Client: The target is pig macrophage migration inhibitory factor: MPMFVVNTNVPRASVPDGFLSELTQQLVQAMGKPAQYIAVHVVPDQLMAFGGSSEPCALCSLHSIGKIGGAQNRSYSKLLCGLLAERLRISPDRIYINYYDMNAANVGWNGSTFA

The starting nanobody is: EVQLQASGGGLVQAGGSLRLSCAASGRTSSGLEIAWFRQAPGKEREFVTAIIGAGDLTSYTDSVKGRFTISRDNAKNTVYLEMNSLKPEDTAVYYCATIDDEDGFGSIREEDYDYWGQGTQVTVSS

Folding the sequences together gives this model.
Amino acid sequence: MPMFVVNTNVPRASVPDGFLSELTQQLVQAMGKPAQYIAVHVVPDQLMAFGGSSEPCALCSLHSIGKIGGAQNRSYSKLLCGLLAERLRISPDRIYINYYDMNAANVGWNGSTFA
Amino acid sequence: EVQLQASGGGLVQAGGSLRLSCAASGRTSSGLEIAWFRQAPGKEREFVTAIIGAGDLTSYTDSVKGRFTISRDNAKNTVYLEMNSLKPEDTAVYYCATIDDEDGFGSIREEDYDYWGQGTQVTVSS
């Protein structure tokens, strides 16, 4: 159940149509999980600073039950920073992504957990 | 150690129906993920459908959506695959599989599955 969130100071108008769908499909390929399990959330127009600057930046999180770890996370960082750079024009050195490996018991869905 | 037994395969005419079963034995695990894969002659094994978690989240490969339904009976430790509107393209050996750890949870990749049942042949004639 991958959950990817982007908080950014990039304006809403700068977020391309289809960006959520593109993120979803890229995460299917990268994580090997069906699109039905993936949630993506882009939060634009936020008051943010990165390194003391208000230039374009992003603070992101990726939560998943499994598929989180050293080499995988490096691959995700390359993919996701590339997408944010290309689509939102955010320099990769102004992007943080936190990775969270979730236990199935700590993820709720449809009135239950995945445990 | 988990042992899986897939059954219910057979010969059926196009448009027909079959119900496959995957019975699990050995260790008991609430929320055990069960996935079905299939391998057609001359092709690689491919993901078909899965049921995961205590809430029974399901997913389906596009070619079977609306025709196949996966379900679970936890009292019998058995997962069922109802296959309706069968097509000759559904002809394959069907395998059920499960994971040993959460790294493979919800995966569509066969290499993430640790325990595999013996296959059951499904043949759909025109």

Consultant: All structures and binding outcomes here are computed predictions, not measurements.

Client: Numbering the nanobody sequentially, is Asp103 to Gln with Arg109 to Leu neutral for binding?

Consultant: Yes, about neutral in the prediction. Gln103 keeps hydrogen bonding to the target's Lys67 backbone and reaches its Asp101, while Leu109 gives up hydrogen bonds to the target's Gln29 and Ala30 backbones. Gain and loss may cancel. The starting design remains the template, the best so far, on which swaps are made.

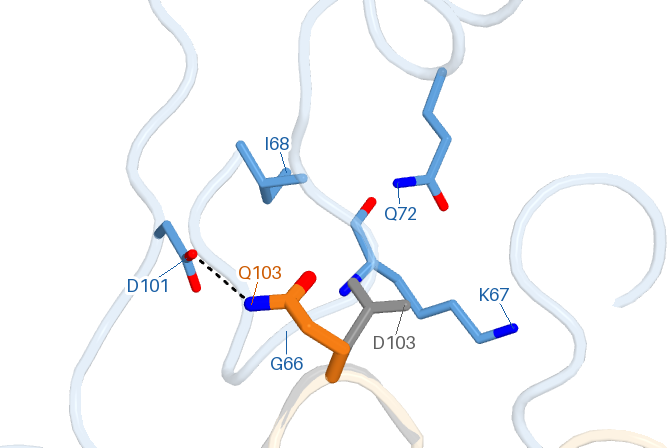
Asp103 to Gln, with the old side chain gray, the new one orange, and target residues including Lys67 and Asp101 blue. Dashes in these pictures mark polar contacts in a single prediction; the discussion ignores those that don't recur across predictions.

Client: Does Gly55 to Ala with Arg109 to Asn favour or disfavour binding?

Consultant: It disfavours predicted binding. Ala55 rests against target Trp109, but the shorter Asn109 loses arginine's hydrogen bonds and only grazes target Gly32. Binder Tyr60 also loses its backbone bond to target Gln36.

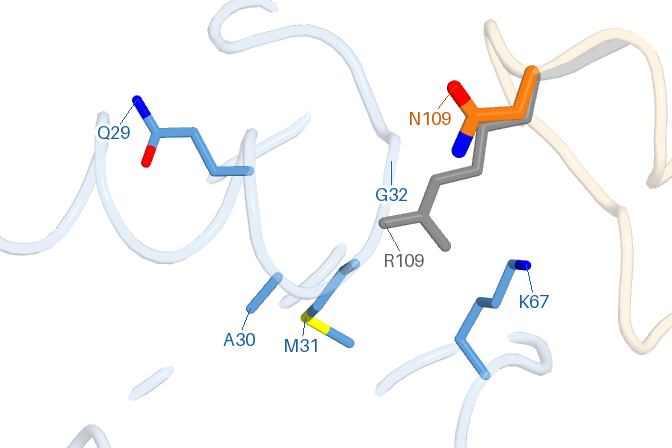
Arg109 to Asn, near target Gln29, Ala30 and Gly32.

Client: Any binding penalty from Gly53 to Glu, Asp103 to Ala and Arg109 to Val?

Consultant: Yes, a predicted penalty. Glu53 finds no lasting partner, the alanine and valine side chains cannot hydrogen bond to the target backbone, and binder Glu102 leaves target Ile65.

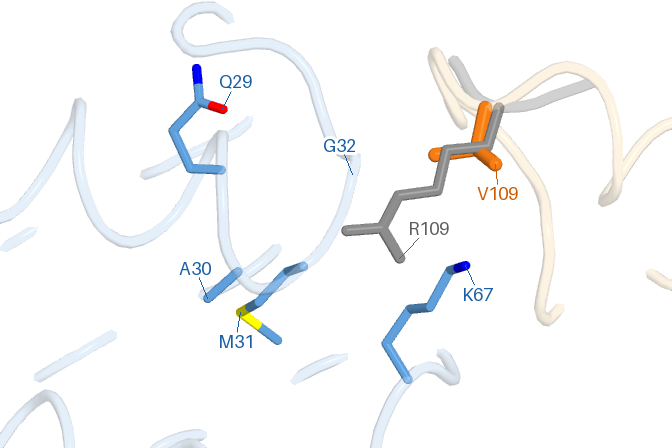
Arg109 to Val, near target Gln29, Ala30 and Gly32.

Client: For Ala50 to Gly with Asp103 to Arg, which way does binding move?

Consultant: Upward: predicted binding improves, and this variant becomes the template. Position 50 still only brushes target Tyr37, and Arg103 bonds backbone to backbone with target Lys67. Binder Glu102 gains packing against target Asn103 and Ala104, and binder Ser107 bonds to the target's Gly32 backbone. The CDR3 loop may settle better, though neither swap can be credited alone.

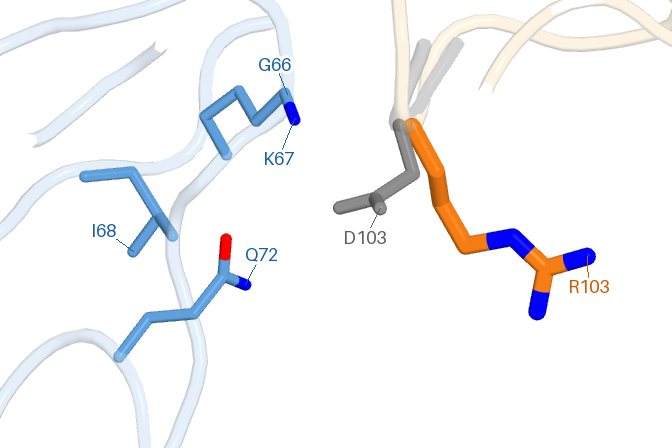
Asp103 to Arg, near target Gly66 and Lys67.

Client: Is Gly106 to Leu with Asp112 to Trp a neutral change?

Consultant: No, it's predicted to be very detrimental, with no reliable binding arrangement. Asp112's salt bridge to target Lys67 is removed, and leucine may crowd the spot where glycine skims target Gly32 through Pro34. Either could be responsible.

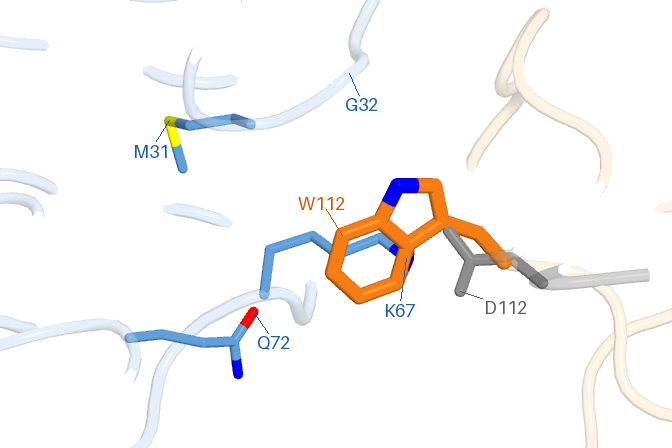
Asp112 to Trp, near target Met31 and Lys67.

Client: Comment on whether Ala54 to Pro, Leu57 to Phe and Phe105 to Leu favour binding.

Consultant: Together they favour predicted binding, and all join the template. Pro54 nestles against target Phe114 and Ala115. Phe57 keeps the target's aromatic Tyr37, Trp109 and Phe114 as partners, and its backbone now bonds to that tyrosine. Leu105 preserves phenylalanine's contacts, including target Met1 and Ile65. Better nonpolar fit plausibly outweighs the hydrogen bonds lost by binder Arg103 and Ser107.

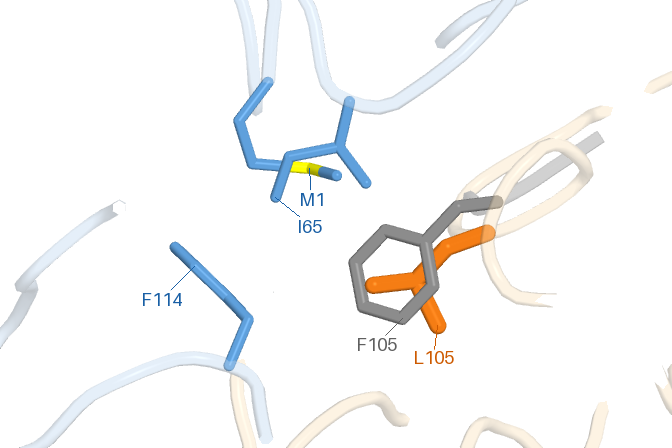
Phe105 to Leu, near target Met1, Ile65 and Phe114.

Client: Any penalty from Pro54 to His with Arg109 to Phe?

Consultant: None predicted, and no real bonus, so the template stays. His54 trades proline's packing for contact with target Ser112 and a bond to the target's Ala115 backbone. Phe109 loses arginine's hydrogen bonds but meets target Met31 and removes a positive charge near target Lys67, perhaps an even exchange.

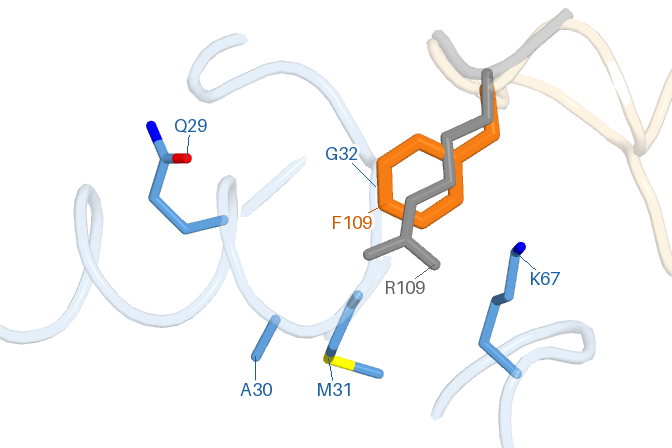
Arg109 to Phe, near target Met31, Gly32 and Lys67.

Client: For Phe57 to Pro with Thr58 to Asp, what is the direction of any change?

Consultant: Steeply downward in the prediction, which cannot place the binder with confidence. Thr58 hardly contacts the target, so the likelier cause is proline, which removes an aromatic ring from the target's aromatic patch and constrains the backbone.

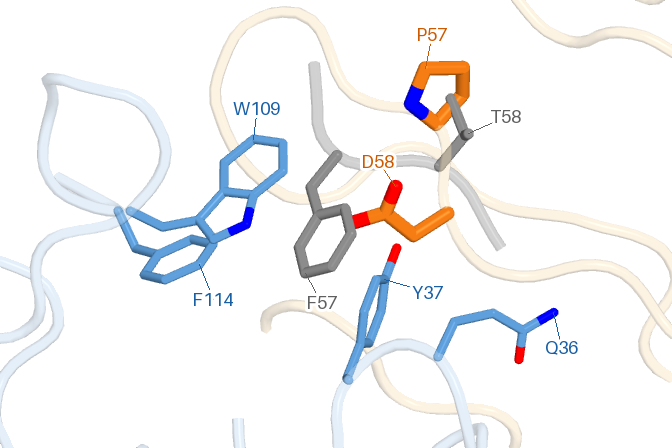
Phe57 to Pro and Thr58 to Asp, laid onto the template's pose near target Tyr37, Trp109 and Phe114.

Client: Is Arg103 to Phe with Asp112 to Arg neutral?

Consultant: No, modelled binding is far worse, and the placement is uncertain. Arg103 makes only glancing contact in the template, whereas Asp112 pairs with target Lys67. Reversing that charge probably turns attraction into repulsion.

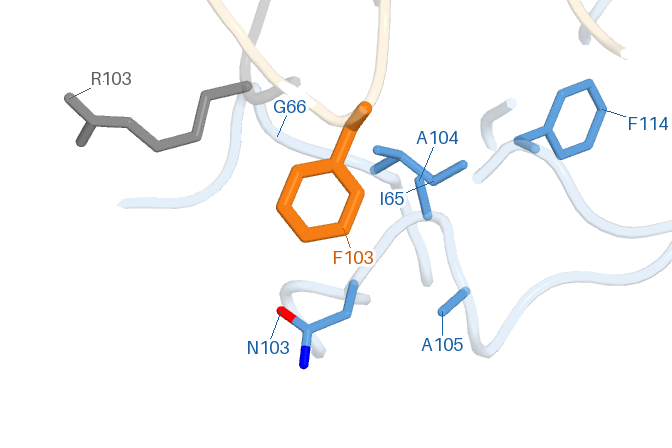
Arg103 to Phe, laid onto the template's pose near target Ile65 and Gly66.

Client: Does Glu33 to Pro with Ile99 to Pro favour or disfavour binding?

Consultant: It favours computed binding, and both prolines enter the template. Neither position steadily touches the target before or after, so their contacts don't explain it. Binder Ser107 regains its bond to the target's Gly32 backbone; perhaps the prolines hold the loops in a suitable shape.

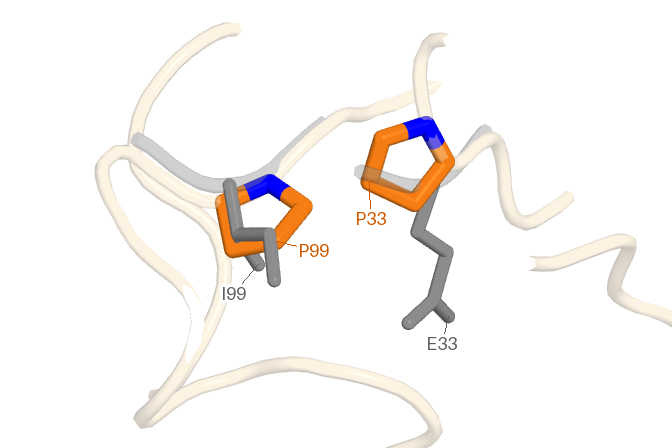
Glu33 to Pro and Ile99 to Pro, with no target residue close enough to draw.

Client: Any penalty from Asp56 to Tyr with Ser107 to Asn?

Consultant: Yes, a large predicted one. Tyr56 finds no stable contact, and Asn107 bonds to target Lys33 instead of Gly32. Binder Glu102 and Leu105 both lose target Ile65, and Leu105 also loses target Met1, suggesting that CDR3 shifts.

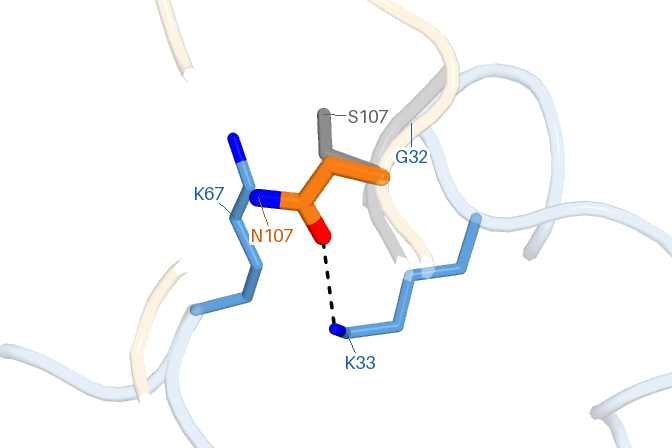
Ser107 to Asn, near target Gly32 and Lys33.

Client: Which way does binding go with Gly55 to Tyr and Glu102 to Tyr?

Consultant: Sharply downward, as modelled. Tyr55 lies along target Trp109 through Ser112. Tyr102 keeps target Ile65 and bonds to target Asp101, but loses glutamate's hold on target Asn103 and Ala104. That hold may matter more than the added surface.

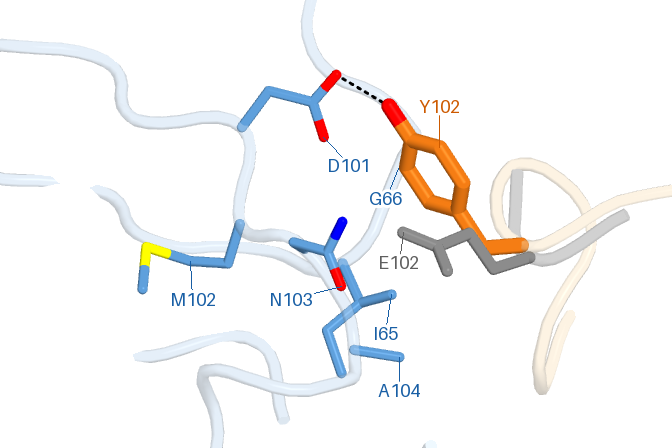
Glu102 to Tyr, near target Ile65, Asp101 and Ala104.

Client: Are Ser59 to Arg, Glu102 to Lys and Ile108 to Ala neutral together?

Consultant: No, they're predicted to be highly detrimental, leaving no trustworthy pose. Arginine may not fit serine's place beside target Pro34, Gln36 and Tyr37. Lysine reverses the charge beside target Ala104, and alanine offers less to pack against target Gly32 through Pro34.

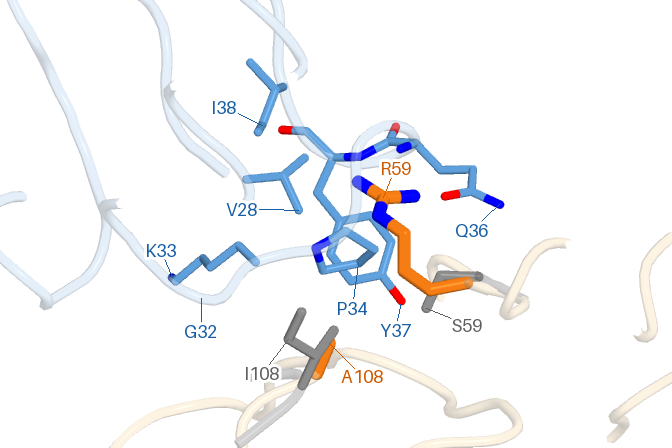
Ser59 to Arg and Ile108 to Ala, laid onto the template's pose near target Gly32, Pro34 and Tyr37.

Client: Comment on Ser59 to Met, Glu102 to Trp and Ile108 to Gln: favourable or unfavourable?

Consultant: They strongly disfavour predicted binding, again without a dependable pose. These replacements are uncharged, so added positive charge cannot explain both variants. Poor fit or the loss of glutamate's hydrogen bond could.

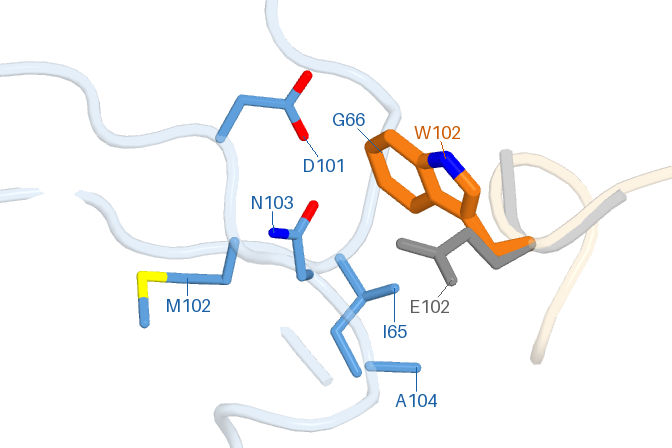
Glu102 to Trp, laid onto the template's pose near target Ile65, Asn103 and Ala104.

Client: Any penalty from Phe57 to Ile with Ser107 to Asp?

Consultant: Yes, a heavy one is predicted. Ile57 keeps the same partners, and Asp107 trades the bond to target Gly32 for a salt bridge with target Lys33. However, binder Ser59 loses its packing against target Gln36 and its bond to Tyr37, and binder Leu105 leaves target Met1. The new bridge apparently cannot compensate.

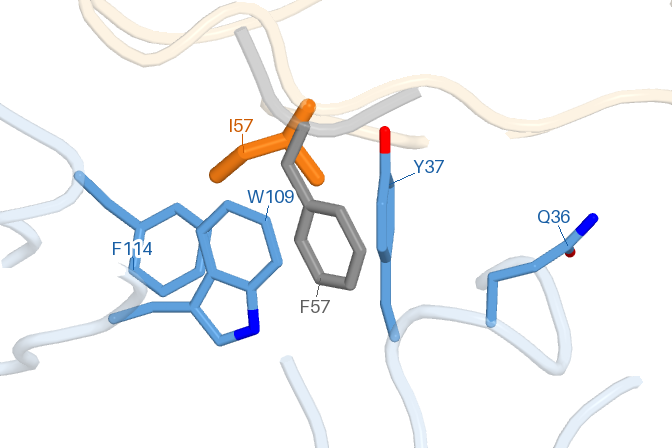
Phe57 to Ile, near target Tyr37, Trp109 and Phe114.

Client: For Phe57 to Tyr with Gly106 to Ser, indicate the direction of any change.

Consultant: Downward: predicted binding deteriorates greatly. Tyr57 bonds to the target's Thr113 backbone and Ser106 meets target Pro34, but target Tyr37 loses its packing with binder positions 52 and 57 and its bond to binder Ser59. New backbone bonds from binder Thr58 seem insufficient to offset this.

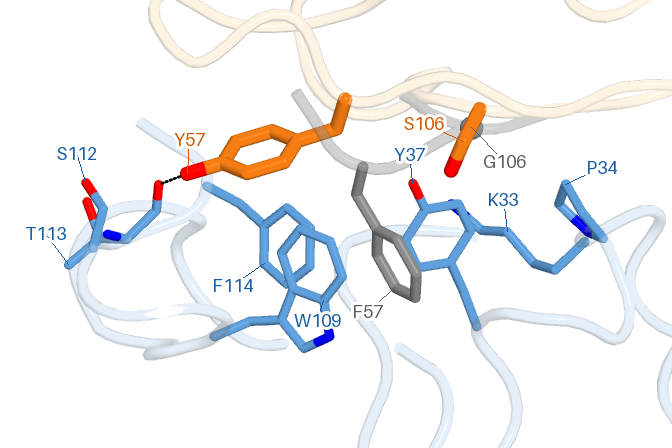
Phe57 to Tyr and Gly106 to Ser, near target Pro34, Tyr37 and Thr113.

Client: Is Pro54 to Arg with Ser59 to Ala neutral?

Consultant: Yes, roughly neutral as predicted, so the template stays. Arg54 exchanges packing for a bond to the target's Ala115 backbone. Ala59 keeps serine's packing without its bond to target Tyr37, suggesting that small size matters more than the hydroxyl.

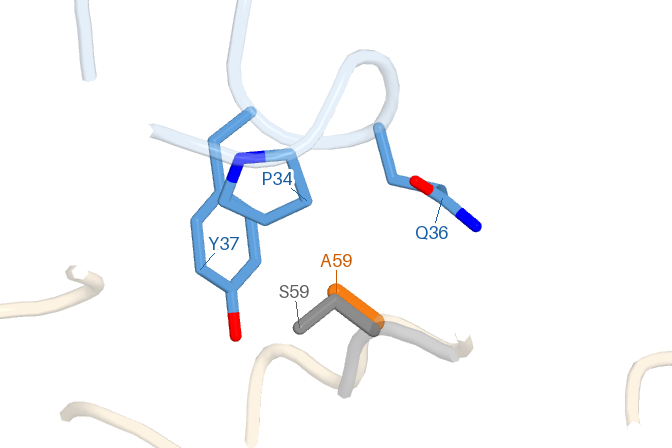
Ser59 to Ala, near target Pro34, Gln36 and Tyr37.

Client: Which design is best overall?

Consultant: The template carrying Glu33 to Pro, Ala50 to Gly, Ala54 to Pro, Leu57 to Phe, Ile99 to Pro, Asp103 to Arg and Phe105 to Leu. It is predicted to bind far better than the start, with a confidently modelled interface: EVQLQASGGGLVQAGGSLRLSCAASGRTSSGLPIAWFRQAPGKEREFVTGIIGPGDFTSYTDSVKGRFTISRDNAKNTVYLEMNSLKPEDTAVYYCATPDDERGLGSIREEDYDYWGQGTQVTVSS

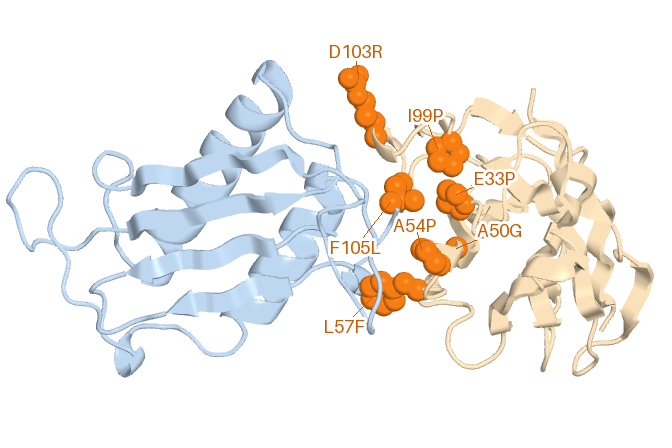
The final complex, with the target pale blue, the binder pale orange and side chains that differ from the start as orange spheres.

Client: What does this target want from a binder?

Consultant: The predictions favour nonpolar cover for the target's Tyr37, Trp109 and Phe114, supplied by binder Ile52, Phe57 and Pro54, although position 54 tolerates alternatives. They also favour a small residue at binder position 59, beside Tyr60's backbone bond to target Gln36.

In CDR3, they favour Glu102 bonding to the target's Ala104 backbone, a hydrophobic residue at 105 against target Met1 and Ile65, Ser107 and Ile108 holding target Gly32, and acidic Asp112 facing target Lys67. Binder positions 103 and 109 are more forgiving, and the prolines at 33 and 99 may help indirectly.

Because the swaps come in groups, individual blame is uncertain. Still, the predictions argue against enlarging binder Ser59, Gly106 or Ser107, or replacing Phe57, Glu102, Ile108 or Asp112, even where a swap brings a new contact.